# Side-chain replacements in a minibinder against a FabA-like protein

A phenylalanine, set in a loop between a histidine and a proline, is the most distinctive residue of this site on the FabA-like domain-containing protein from *Rhodovibrio*. The site also includes an alanine-rich helix and a stretch of β-strand.

Target sequence: MSEPALTTQLRVDPDDPCLTGHFPDRPVVPAAAILDRLAAWLETATAVEVTGVDRARIKLALLPQVTWQVHAGPHDQGRIKVTCTQDDRTALNATFTVAARDQR

Starting minibinder, 88 residues: SEREARRERLFQLFLARYERERPFFEARGVNASEEELREAFNRARDIAEGRASISLEELRAVARGDGPTGQIMLRAMISDEVIEERAQ

The two are predicted to dock like this:
Amino acid sequence: MSEPALTTQLRVDPDDPCLTGHFPDRPVVPAAAILDRLAAWLETATAVEVTGVDRARIKLALLPQVTWQVHAGPHDQGRIKVTCTQDDRTALNATFTVAARDQR
Amino acid sequence: SEREARRERLFQLFLARYERERPFFEARGVNASEEELREAFNRARDIAEGRASISLEELRAVARGDGPTGQIMLRAMISDEVIEERAQ
Repeated sequence: MSEPALTTQLRVDPDDPCLTGHFPDRPVVPAAAILDRLAAWLETATAVEVTGVDRARIKLALLPQVTWQVHAGPHDQGRIKVTCTQDDRTALNATFTVAARDQR
Repeated sequence: SEREARRERLFQLFLARYERERPFFEARGVNASEEELREAFNRARDIAEGRASISLEELRAVARGDGPTGQIMLRAMISDEVIEERAQ
């Protein structure tokens, strides 16, 4: 018996505003945009508030129309690790700092 | 050390690219000194290499390209391969 995996896919359309001015001759999705989208996903998929990124390793460029598989590990001591893969190659590792949602 | 030498080589490649793309930066009001470029580049590389953290607020500012620092970090917070490709 396994717990449900926390997964999604990340893909950026060629006309996405995040590509504007990020390399007119060869568009690449900025790492900051990738991390921001992953943070938003974590907040919608879990009961946490993302406060930052503790560590990130960016191994592959994300090109428009390319799909990354996204996998989130468990919440461990205020952190959630996220791994992105492209065709089974590691593309990005990131550790997000998180807090429990404020229920005031 | 080899790590410091590599960081310096990547910075020189980034600086060469910055000069090629100067009209893009000038159009956005960005006219950074070499010292400012190096500071923002080093911050971006520390984050991209896992040696520094970044708050969500700062991350969003970088993602928007806020100010000279944001524009520089946005272009420097990428893989080594992209830095090397863009130096051509």

All structures and outcomes are computed rather than measured, with each effect obtained by comparing the scores of predicted interfaces. Each variant is made from, and compared with, the best design so far, called the reference. Residues belong to the binder unless assigned to the target.

## I54->F and L59->Q

Loop residue I54 packs against target V53 and shares a backbone hydrogen bond with it, while L59 in helix 3 rests on target A32 and L35. The variant is predicted to bind far worse. It cannot be placed reliably on the target, so the effects of added bulk and added polarity remain unresolved.

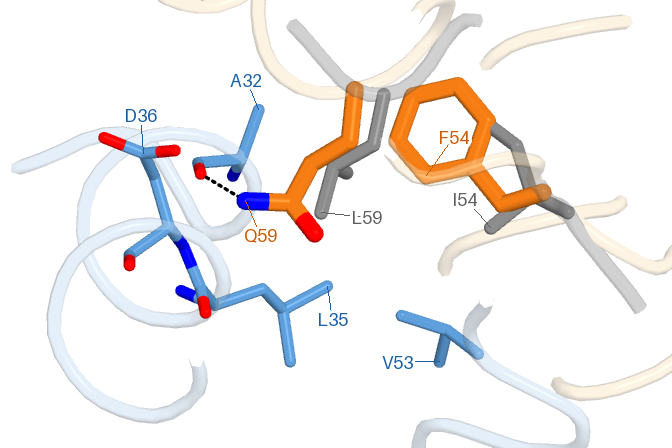
I54->F and L59->Q near target A32, L35, D36 and V53, with old side chains gray, new ones orange and target residues blue. Dashes in these pictures mark polar contacts in a single prediction; some don't hold up in repeat predictions, and the text doesn't count them.

## L56->S and R86->Q

L56 in helix 3 contacts target V50 and T51, pairing backbones with the latter. R86 in helix 5 lies against target F23 and R26 and forms a salt bridge with target D25. The score is essentially unchanged. S56 keeps the pairing and adds hydrogen bonds to the backbone of target V50 and T51, while Q86 only grazes the target. Either both original side chains are dispensable, or gains offset losses.

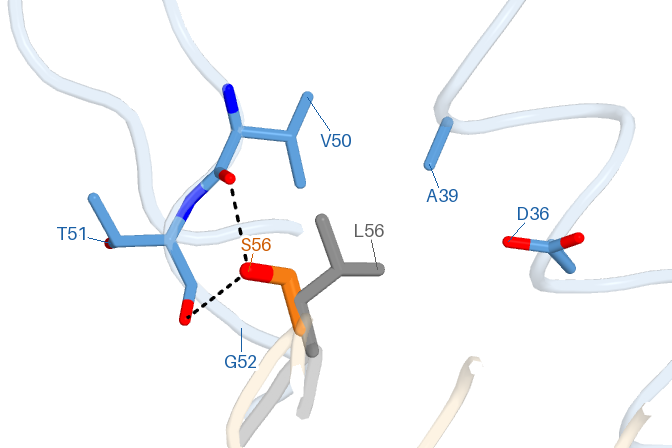
L56->S beside target V50, T51 and G52.

## E49->P and V62->T

E49 in helix 2 lightly brushes target R57, and V62 in helix 3 sits on target A32. This pair is computed to be unfavorable. Contacts at both positions change little, although L74 loses its packing against target H22. Proline may distort the helix, or threonine's hydroxyl may suit the nonpolar alanine poorly.

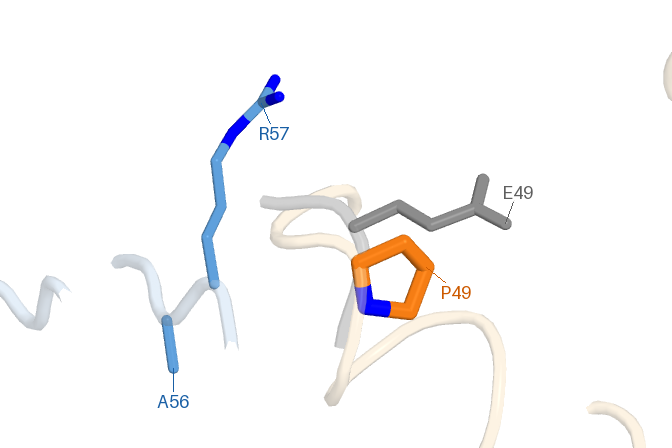
E49->P beside target A56 and R57.

## L56->Y and L59->Y

Tyrosines replace L56, which touches target V50 and T51, and L59, which touches target A32 and L35. The variant underperforms severely in silico. No dependable binding arrangement emerges, possibly because the rings are too large to fit between helix 3 and the target.

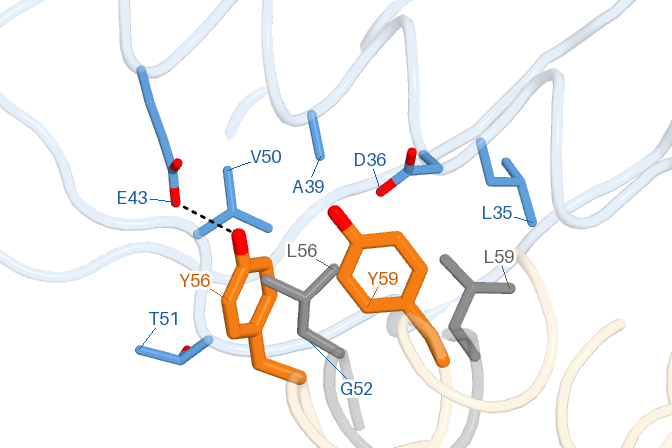
L56->Y and L59->Y among target L35, D36, V50 and T51.

## R17->H

R17 in helix 1 leans on target F23. The histidine variant is superior by the score and becomes the reference. H17 makes no persistent contact here, but I47 gains a backbone hydrogen bond with target A56, and I78 meets target F23, while L74 loses its packing on target H22. The benefit may therefore be indirect, with a shorter side chain letting the binder settle differently.

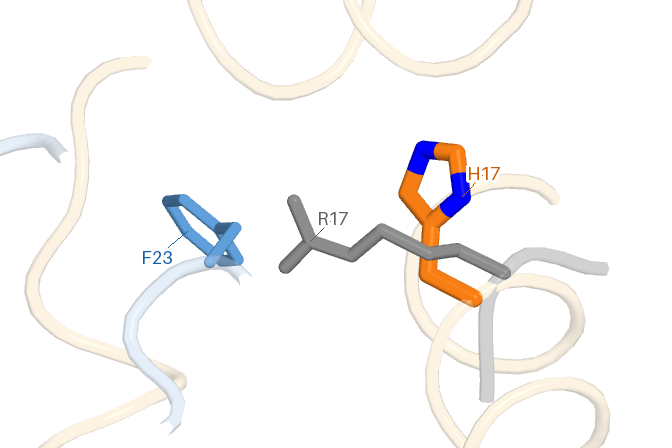
R17->H near target F23.

## R75->L

R75 in helix 4 hydrogen-bonds to the backbone of target G21 and lies against target F23. With leucine, the design is much less likely to bind, by the model. L75 scarcely reaches target H22 and F23, and contacts gained elsewhere do not compensate. Arginine probably suits this loop because it combines long reach with hydrogen-bond donors.

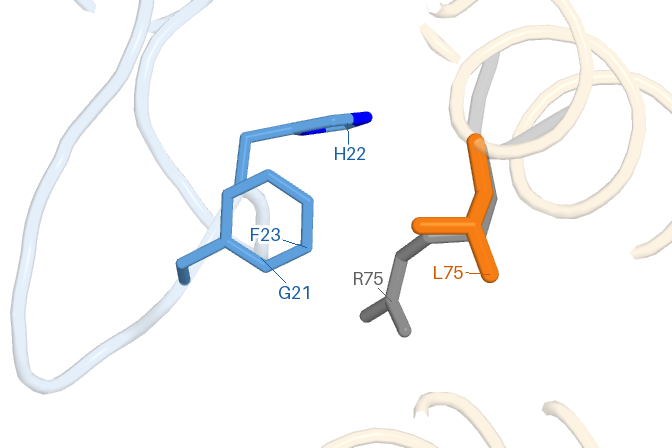
R75->L beside target G21, H22 and F23.

## L59->F

L59, seated on target A32 and L35, is now replaced alone. The change is computed to be strongly unfavorable. F59 contacts target L35, D36 and V53 but loses target A32, and L56 loses target V50. The larger ring appears to push helix 3 out of position.

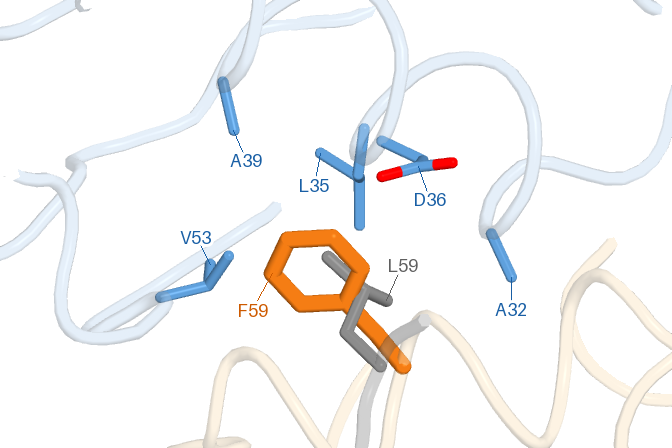
L59->F among target A32, L35, D36 and V53.

## F24->T and L59->M

F24 in helix 1 covers target T20 and G21, while L59 meets target A32 and L35. By the score, this variant is far inferior. M59 retains leucine's partners and adds target D36, whereas T24 has no stable contact. Losing the ring against the target loop is a plausible cause, although methionine may also contribute.

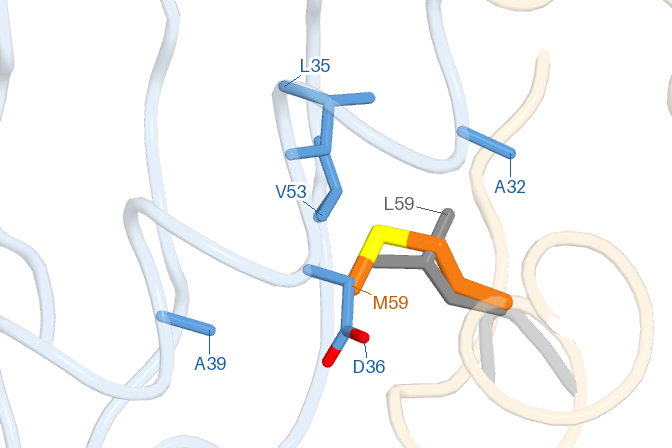
L59->M among target A32, L35 and D36.

## I54->Y

I54 engages target V53 through both packing and a backbone hydrogen bond. Predicted binding is much worse with tyrosine. That hydrogen bond survives, but the packing disappears, as does the backbone bond between I47 and target A56. A compact, branched side chain seems better able to hold this loop against the strand.

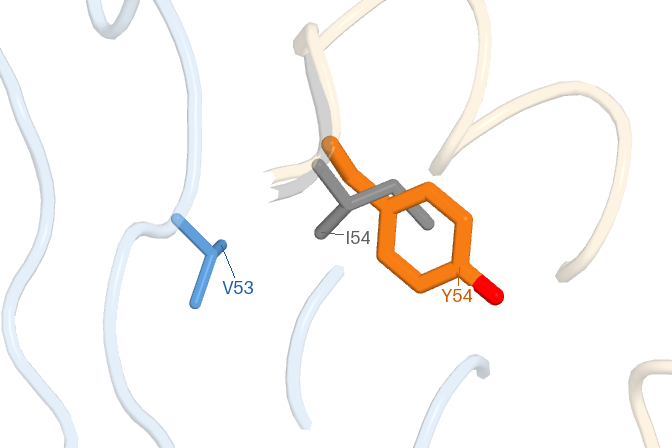
I54->Y beside target V53.

## R86->L

In the current reference, R86 rests against target F23. Leucine is computed to be neutral and is not retained. L86 contacts target F23 and R26, suggesting that nonpolar packing serves about as well here without the positive charge.

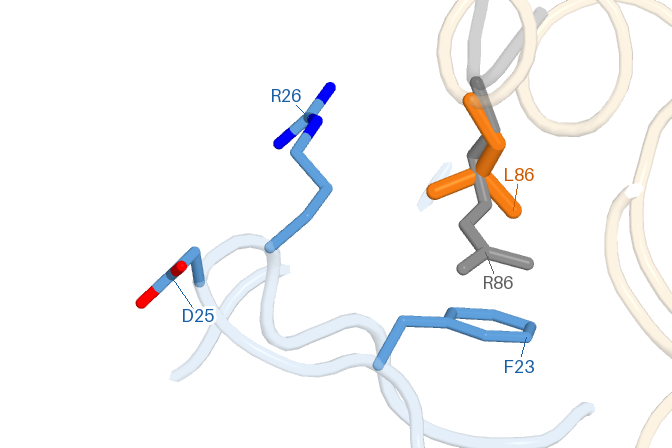
R86->L near target F23, D25 and R26.

## S53->P and R86->Y

Loop residue S53 touches target D54, and R86 touches target F23. The variant outperforms the reference in silico, and both replacements are carried forward. P53 and Y86 keep those partners, while backbone pairing shifts: A48 and G50 bond to target I58 and A56, respectively, and I47 lets go. R75 also loses its bond to target G21. Proline may stiffen the loop in a useful shape and tyrosine may suit its aromatic neighbor, but this variant cannot separate their contributions.

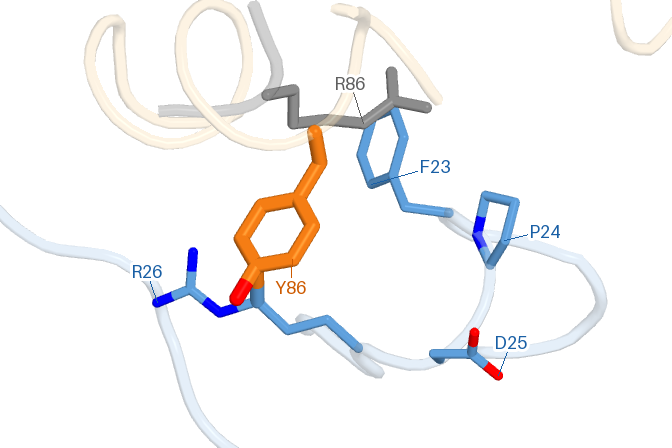
R86->Y near target F23, P24, D25 and R26.

## M77->Y and E85->R

Loop residue M77 contacts target A31 and A32, with a backbone hydrogen bond to the former. E85 in helix 5 forms a salt bridge with target R26. The model rates this variant far less likely to bind. Y77 touches target A31 and L35 without the backbone bond, and R85 makes no lasting contact. Crowding by the ring, reversal of the charge, or both could be responsible.

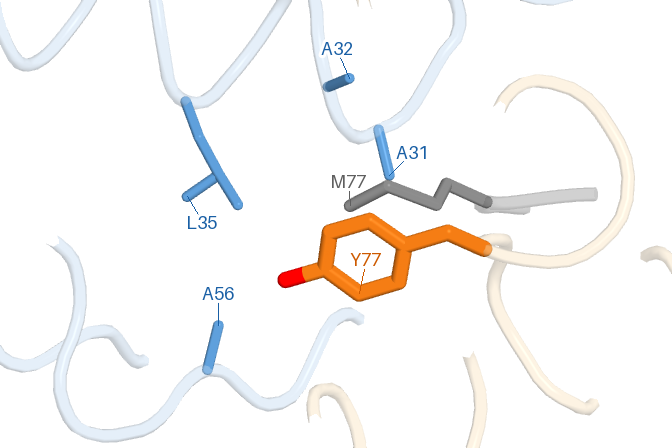
M77->Y among target A31, A32, L35 and A56.

## V62->I and L74->F

V62 sits on target A32, and L74 in helix 4 sits on target P30. Enlarging both is computed to be highly unfavorable. I62 keeps its partner and F74 additionally reaches target C18 and A33, while E49 loses a hydrogen bond with target R57. The extra volume may disturb a close fit, though the contacts give no clear explanation.

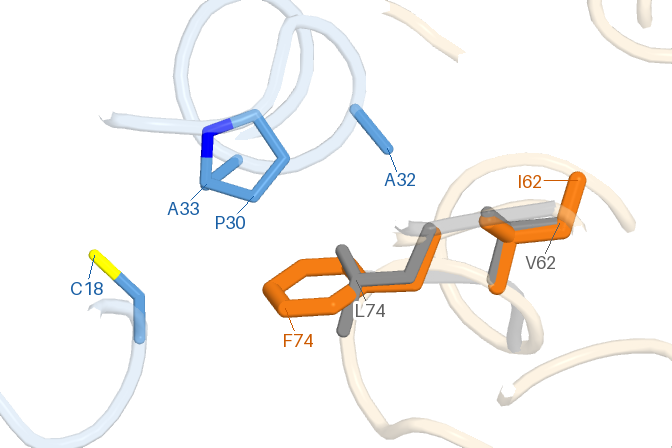
V62->I and L74->F near target C18, P30, A32 and A33.

## R60->F

R60 in helix 3 forms a salt bridge with target D36. The phenylalanine variant is predicted to bind worse. F60 only skims the aspartate and cannot complement its charge, which probably accounts for the decline.

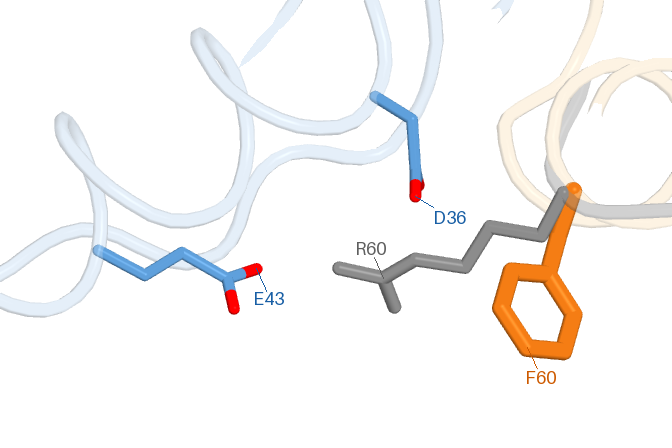
R60->F near target D36 and E43.

## A87->F

A87, in the C-terminal loop, has no consistent contact with the target. Phenylalanine makes the design more likely to bind, by the model, and this variant becomes the reference. F87 and R75 both gain packing against target F23, while L74 and E85 gain backbone hydrogen bonds to target H22 and R26, respectively. The added ring probably helps enclose the target's phenylalanine and secure its loop.

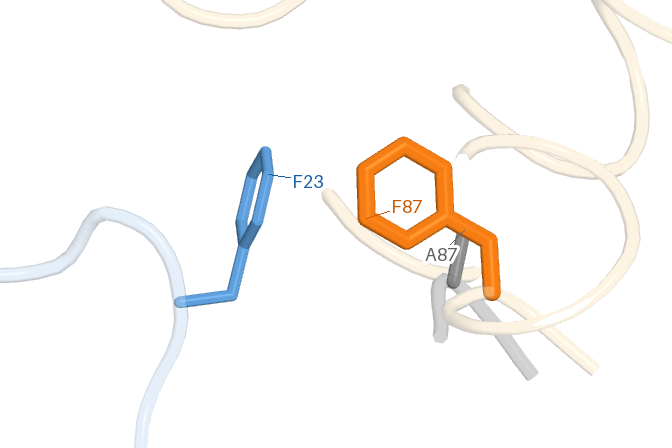
A87->F beside target F23.

## A52->V

Loop residue A52 makes only glancing contact with target D54. Valine performs about equally in silico, so alanine stays. V52 is just as peripheral, and its extra methyl groups apparently find little to pack against.

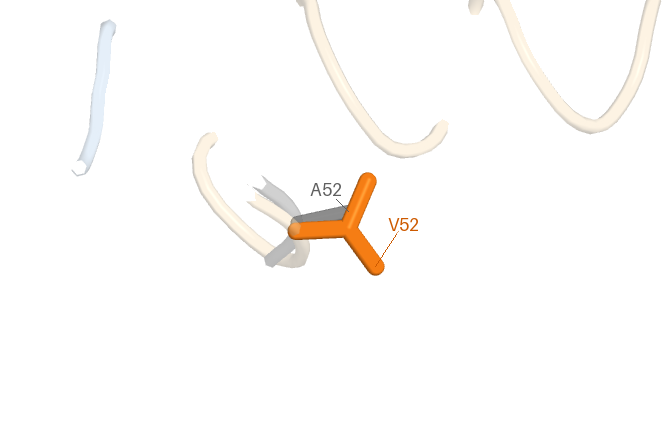
A52->V, with no target residue close enough to be drawn.

## Y86->R

Y86, which now contacts target F23, R26 and V28, reverts to arginine. The reversion is inferior by the score. R86 hydrogen-bonds to the backbone of target R26 but brings like charges together and loses target V28. The contacts recently gained by R75, L74 and E85 also vanish. Tyrosine thus contributes in this background, probably as a broad, uncharged packing surface.

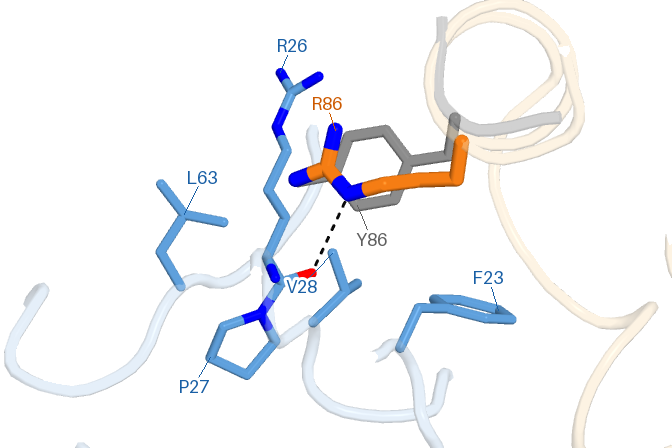
Y86->R among target F23, R26 and V28.

## L74->G and E85->R

L74 packs against target P30 and makes a backbone hydrogen bond to target H22, while E85 makes one to target R26. The variant underperforms in silico. G74 retains only marginal contact, and R85 sits near the like charge of target R26. Lost packing, a more flexible helix and repulsion are all plausible causes.

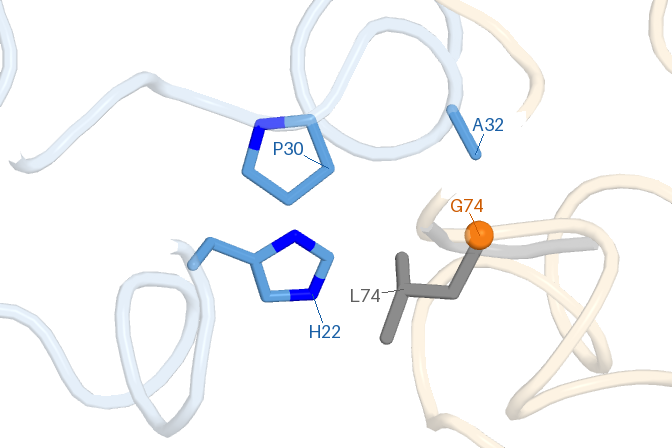
L74->G near target H22, P30 and A32.

## L59->F in the F87 background

L59 still rests on target A32 and L35 in this reference. With phenylalanine, predicted binding is again far worse. F59 contacts target L35, D36, G52 and V53 but leaves target A32, and M77 loses both its backbone bond with target A31 and its packing on target A32. The repeated result suggests that the space fits leucine and cannot take a ring without disturbing its neighbors.

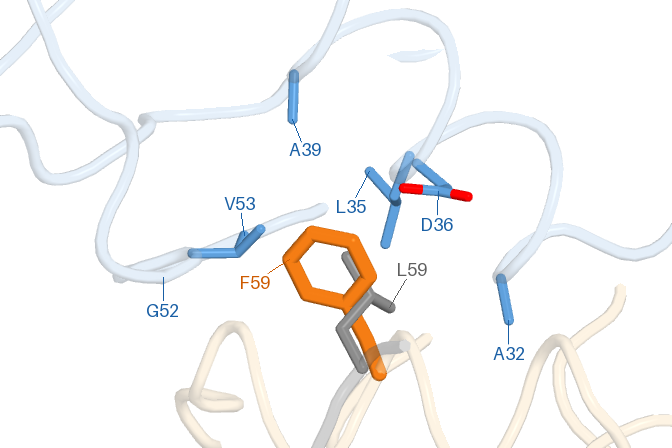
L59->F among target A32, L35, D36, G52 and V53.

## The design with R17->H, S53->P, R86->Y and A87->F

The best design overall carries these four replacements and is predicted to bind far better than the starting design, with a confidently modelled interface.

Final sequence: SEREARRERLFQLFLAHYERERPFFEARGVNASEEELREAFNRARDIAEGRAPISLEELRAVARGDGPTGQIMLRAMISDEVIEEYFQ

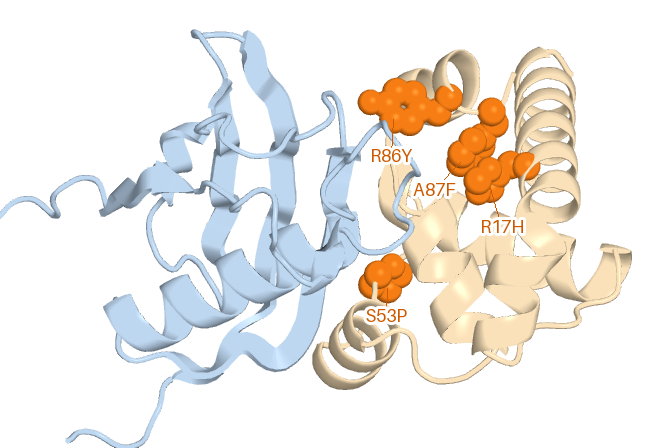
The final complex, with the target pale blue, the binder pale orange and the side chains that differ from the start as orange spheres.

## What the predictions favor

Around target F23, the predictions favor an enclosure that includes aromatic side chains at binder positions 86 and 87, alongside I78 and R75. Arginine is strongly preferred to leucine at 75. Histidine is preferred to arginine at 17, although its contact with target F23 varies between models. F24 against the same loop and the acidic E85 near target R26 appear worth keeping, though both were replaced only in pairs.

Along the target's helix, the predictions favor moderately sized nonpolar side chains, most clearly L59, with R60 supplying a positive charge opposite target D36. Paired replacements give more tentative support to V62, L74 and M77. Along the strand, the favored arrangement is backbone pairing through A48, G50, I54 and L56, with isoleucine packed against target V53.

The clearest changes to avoid are aromatic rings at binder positions 54, 59 and 60. Added bulk is computed to help at the binder's C-terminal end, beside the target's phenylalanine, while the contacts with the helix and strand leave little apparent room for it.